# Editing a minibinder against a primase/polymerase domain

The target is a DNA primase/polymerase bifunctional N-terminal domain-containing protein from Actinomycetes: MHTRVDDELDVTEWLLQAADDPARARAEWQTMDVALLRCGVHFSAIRAPAGVVFAVARSEDRVRVNEYLAAALHGGPVFVDRQSGWYYFLVPSGACASWRVPDTVWLGADSYLGVPHPSIDSSQCLARSSWCVAPDRPEAVCQADAVAQTVNLGRFLLAGARETDDV

The starting binder has 76 residues: SKEEKFIKMLMEVAKKDYDEEKLKKIEKALRSGKYMSYLMEVYKDALLSEHKSKDALEETMKANLKVIPEDIEEEE

The site combines a helical stretch of the target (R24, A27, E28, Q30, T31, M32), strand residues including V34, A35, L36, R47, Y88, Y112 and G114, and loop residues such as D20 and R128. The binder lays helix 1 against the helical stretch and helix 3 across M32 and the strands. The following loop reaches Y88 and Y112, and helix 4 returns toward R24.

However plausible they look, all structures and binding effects here are computed, not measured. Edits are always to the binder, and each variant is compared with the parent, the best design so far.

## V13->T + L57->I

Problem: What do conservative edits in helices 1 and 4 accomplish?

Solution: The variant ties with the parent in silico and is set aside. V13 only grazes target R24, whereas threonine hydrogen bonds to it, and I57 rests on target L36 as leucine does. The added hydrogen bond brings no evident net gain.

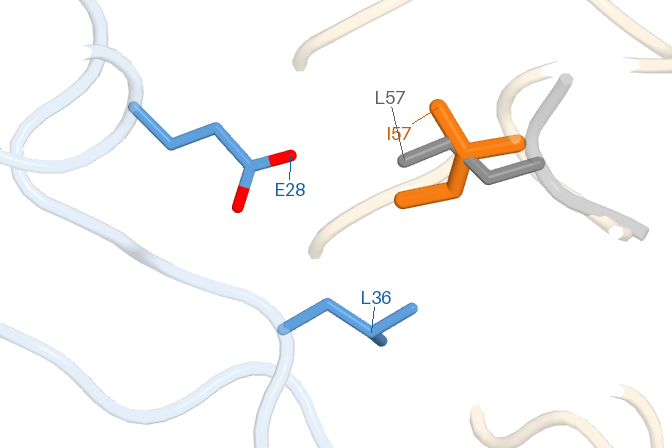
L57->I near target E28 and L36, with the old side chain gray, the new one orange and target residues blue. Each close-up shows one of several predicted models, with close polar atoms joined by dashes; some don't hold up in repeat predictions, and the text doesn't count them.

## E50->W + S53->L

Problem: How does the loop respond to larger, hydrophobic side chains?

Solution: This variant underperforms badly in silico, with no reliable placement on the target. The parent's E50 forms a salt bridge with target R47 and a hydrogen bond with Y88, while S53 just brushes Y112. Tryptophan removes the charge and may not fit, though leucine could share the blame.

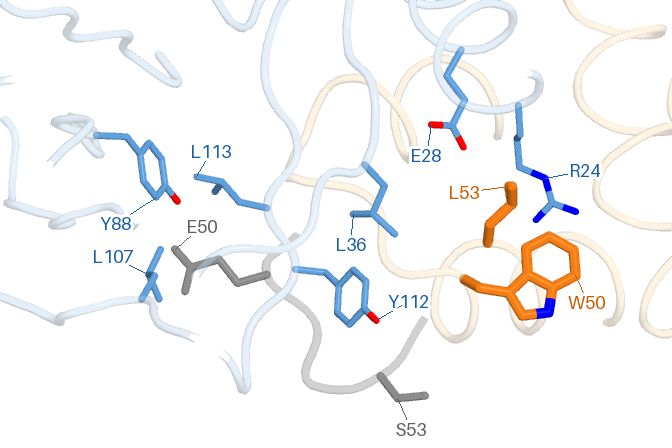
E50->W + S53->L laid onto the parent's pose, near target Y88, L107 and Y112.

## M9->Q + L39->I + S53->N + E70->K

Problem: What follows from edits scattered over helices 1, 3 and 5 and the loop?

Solution: The design underperforms by a wide margin in silico, and its binding mode becomes uncertain. M9 lies against target R24, A27 and E28, where a polar amide may suit the nonpolar atoms poorly. Binder L39 and E70 make no lasting target contact and S53 hardly any, but their edits could affect the fold.

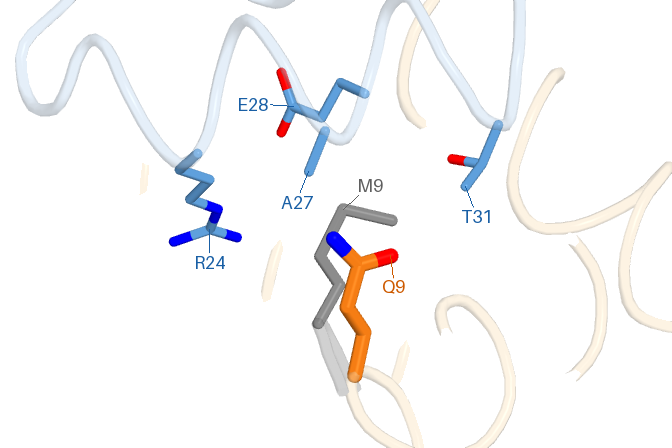
M9->Q beside target R24, A27, E28 and T31.

## F6->A + L47->F + K54->H

Problem: What if helix 1 loses a ring while helices 3 and 4 each gain one?

Solution: In silico, the variant underperforms severely and finds no convincing pose. In the parent, F6 covers target M32, L47 nestles among E28, M32, V34, A35 and L36, and K54 lies along D20 and Y112. Alanine probably leaves a gap and phenylalanine may crowd its site, but the effects cannot be separated.

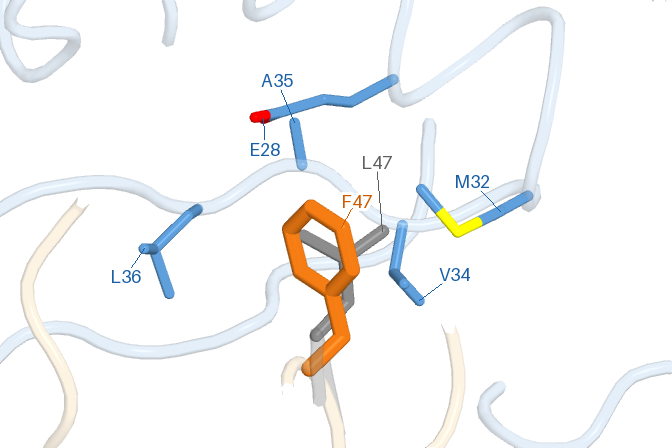
L47->F among target E28, M32, V34, A35 and L36.

## D45->N + L48->W + L57->K

Problem: How do altered charges in helices 3 and 4 combine with a tryptophan?

Solution: They greatly underperform the parent in silico, leaving no trustworthy complex. Asparagine cannot keep the salt bridge from D45 to target R128. Tryptophan adds bulk where L48 meets target V34 and R128, and lysine brings charge to where L57 touches L36. Any of these could contribute.

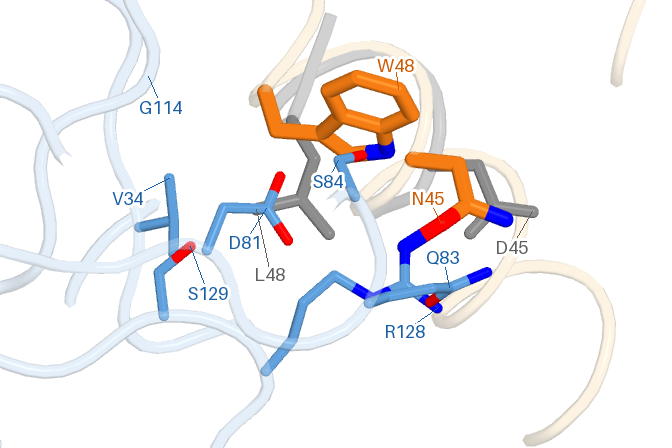
L48->W + D45->N near target V34, D81 and R128.

## M9->L + L47->I

Problem: Does the shape of the aliphatic side chains matter in helices 1 and 3?

Solution: Here the variant is level with the parent in silico, so the parent stays. L9 keeps target R24 and E28 but loses A27, and I47 keeps E28, V34 and L36 but loses M32 and A35. Binder K16 also ceases to sit near the like-charged target R24, which might offset the reduced packing.

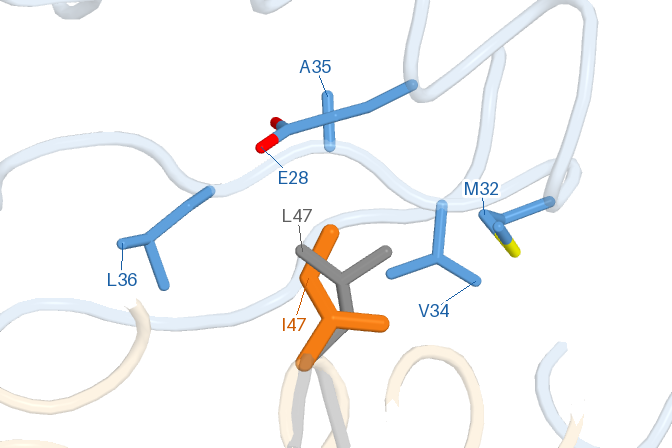
L47->I among target E28, M32, V34, A35 and L36.

## K5->I + M9->L

Problem: What happens when both edits fall on the same face of helix 1?

Solution: The variant outperforms the parent in silico, and both edits carry forward. I5 gives up lysine's hydrogen bond to target Q30 but spreads over A27, Q30 and T31. L9 retains methionine's partners, R24, A27 and E28, and binder Y43 gains a hydrogen bond to R24. Broader nonpolar coverage of the target helix is a likely explanation, although K5->I is never tested alone.

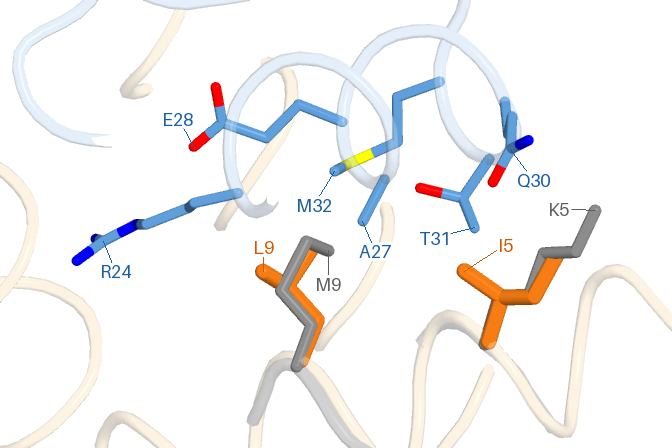
M9->L + K5->I along target R24, A27, E28, Q30 and T31.

## E50->D + L57->E

Problem: What comes of shortening the loop's acid and adding another in helix 4?

Solution: Performance in silico is essentially unchanged, and neither edit is kept. D50 preserves the salt bridge to target R47 and hydrogen bonding to Y88. E57 nearly lets go of target L36, and binder L47 loses both L36 and a backbone hydrogen bond to G114. New hydrogen bonds, from binder S49 to target D81 and S84 and from K44 to the backbone of M32, may compensate.

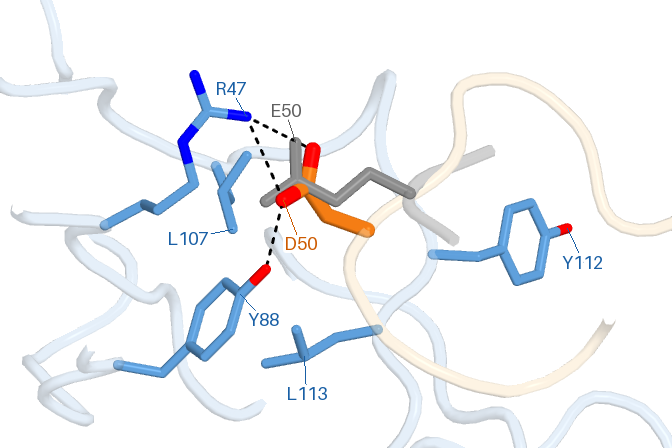
E50->D near target R47, Y88 and L107.

## L9->E + V13->Q + E50->Y + K54->F

Problem: Suppose helix 1 becomes more polar while the loop and helix 4 gain aromatics?

Solution: The result underperforms drastically in silico, without a dependable pose. L9->E puts an acid where leucine lies against target E28, and E50->Y removes the charge paired with target R47. Both are plausible causes, but replacing V13 near target R24, or K54 against D20 and Y112, may also matter.

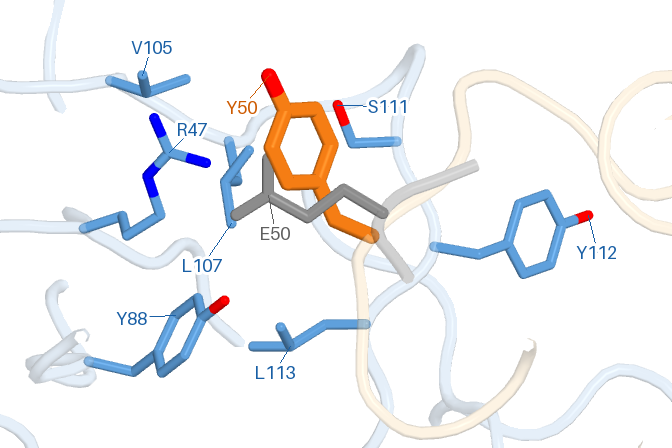
E50->Y near target R47, Y88, L107 and Y112.

## L9->I + L47->M + K54->E + E74->A

Problem: How do hydrophobic swaps fare alongside a charge reversal in helix 4 and a lost acid in helix 5?

Solution: Together they outperform the parent in silico and replace it. I9 and M47 keep their predecessors' contacts, including the backbone hydrogen bond from position 47 to target G114. E54 trades packing on target D20 and Y112 for a salt bridge to R24, despite the nearby acids D20 and E28. Binder E12 also pairs with R24, while Y43 loses its hydrogen bond there, and A74 stays off the interface. Charge pairing around R24 may help, but no edit can be singled out.

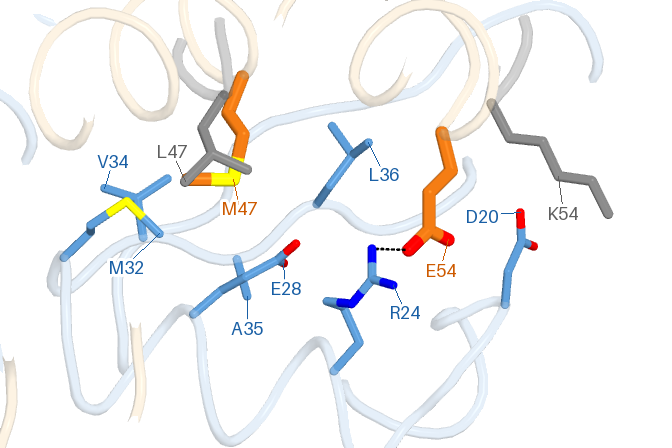
L47->M + K54->E near target D20, R24, E28, M32 and L36.

## V13->I + H51->V + K62->M

Problem: What do aliphatic replacements do in helix 1, the loop and helix 4?

Solution: This combination outperforms the parent in silico and is carried forward whole. H51 hydrogen bonds to target R47 and Y88 and leans on Y88 and L107. Valine instead settles against L36 and Y112, keeping the backbone-to-backbone hydrogen bond with Y112. I13 still only skims target R24, and position 62 remains out of contact. The loop's new nonpolar fit is the most visible change, though not a proven cause.

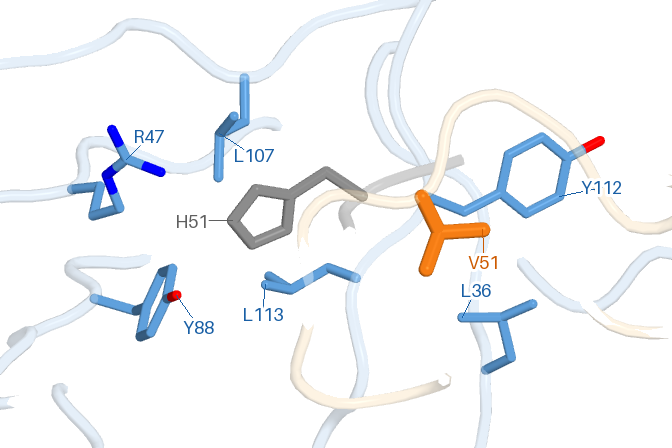
H51->V near target L36, R47, Y88 and Y112.

## K2->Y + F6->N + V51->I + E54->P

Problem: What is the effect of moving an aromatic along helix 1, enlarging the loop's valine and placing proline in helix 4?

Solution: The variant underperforms in silico. Y2 touches target T31 as lysine does, while N6 hydrogen bonds to T31 but loses phenylalanine's contact with M32. I51 keeps the backbone bond to target Y112, yet no longer packs against it or L36. P54 takes up that packing at the expense of the R24 salt bridge. The losses apparently outweigh the gains.

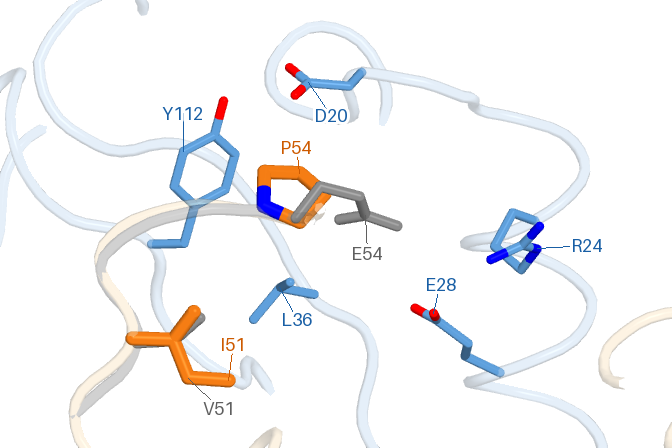
E54->P + V51->I near target R24, L36 and Y112.

## M40->R + E50->D + E54->V

Problem: What if helix 3 gains an arginine, the loop's acid shortens and helix 4 loses an acid?

Solution: The variant matches the parent in silico and is not adopted. R40 lies against target M32, which methionine scarcely reaches, and D50 holds the salt bridge to R47. V54 gives up pairing with target R24, but escapes the like charges of D20 and E28 and packs against D20 and Y112. The salt bridge from position 54 therefore seems replaceable.

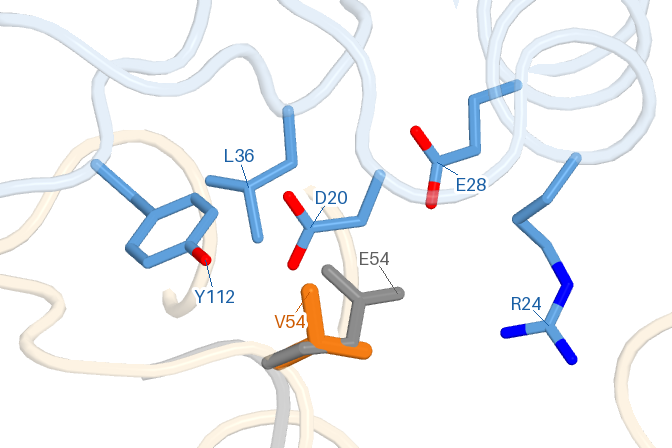
E54->V near target D20, R24, E28 and Y112.

## M47->I + E50->G + D55->E

Problem: How does a branched residue in helix 3 combine with a loop glycine and a longer acid in helix 4?

Solution: In silico, this design underperforms the parent. I47 retains target L36 and G114 but loses E28, M32, V34 and A35. G50 cannot pair with target R47, and position 55 makes no stable contact either way. Binder V51 also loses its backbone bond to target Y112, and I9 slips off R24 and E28. Since I47 is tolerated in an earlier variant, a loop loosened by glycine is a reasonable suspect.

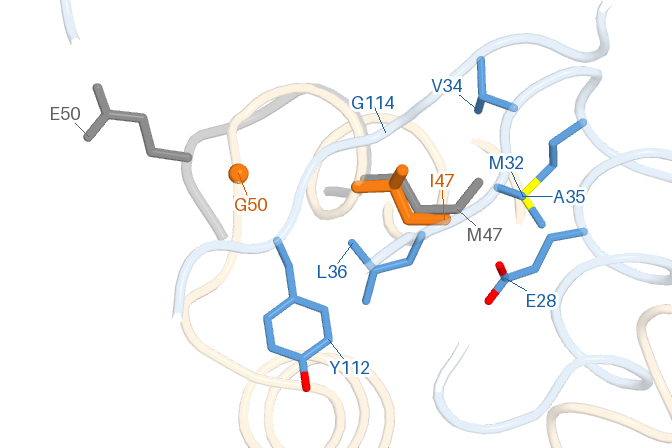
M47->I + E50->G near target M32, V34, L36, Y112 and G114.

## F6->E + E12->D + L48->Y + E58->D

Problem: What results from replacing helix 1's ring with an acid, shortening the glutamates at 12 and 58, and adding tyrosine to helix 3?

Solution: The variant underperforms in silico. E6 keeps target T31 but loses M32. D12 no longer reaches target R24, although D58 still pairs with it. Y48 retains target V34 and R128 while exchanging G114 for D81. Binder I9 also loses R24 and E28, which suggests that helix 1 sits less snugly.

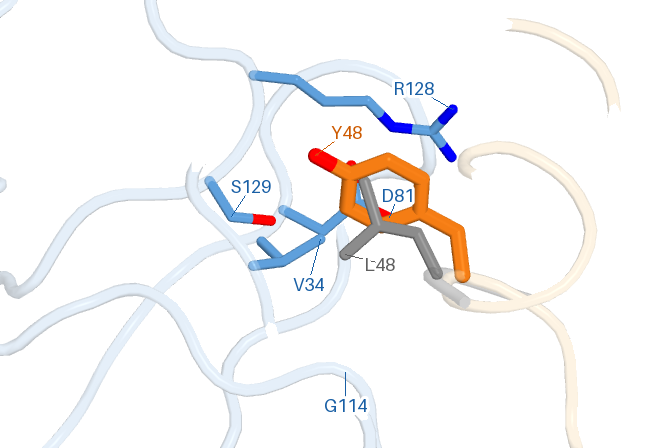
L48->Y near target V34, D81, G114 and R128.

## What the target asks of a binder

The best design overall comes from the V13->I + H51->V + K62->M variant: SKEEIFIKILMEIAKKDYDEEKLKKIEKALRSGKYMSYLMEVYKDAMLSEVKSEDALEETMMANLKVIPEDIEAEE

It differs from the start by K5->I + M9->I + V13->I + L47->M + H51->V + K54->E + K62->M + E74->A. It far outperforms the start in silico, with a confidently predicted interface.

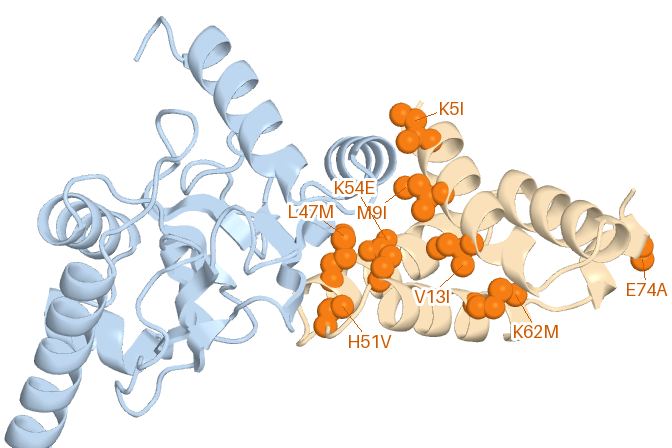
The final complex, with the target pale blue, the binder pale orange and side chains that differ from the start as orange spheres.

The predictions favor a nonpolar face on helix 1, with I5, F6 and an aliphatic residue at 9 covering the target from R24 to M32. On helix 3, they favor methionine or leucine at 47 against target M32 through L36, and leucine at 48 against V34. Binder Y43, never edited, hydrogen bonds to target E28. In the loop, valine at 51 suits target L36 and Y112.

Acids meet the surrounding target arginines: glutamate or aspartate at binder position 50 for R47, D45 for R128, and E12, E54 and E58 for R24. Positions 54 and 57 appear comparatively tolerant.

The predictions argue against replacing F6 with small or polar residues, making position 9 polar, putting aromatics at 47 or 48, and removing the acid at 50. Each occurs only in variants that underperform in silico, but always alongside other edits, so these warnings remain inferences.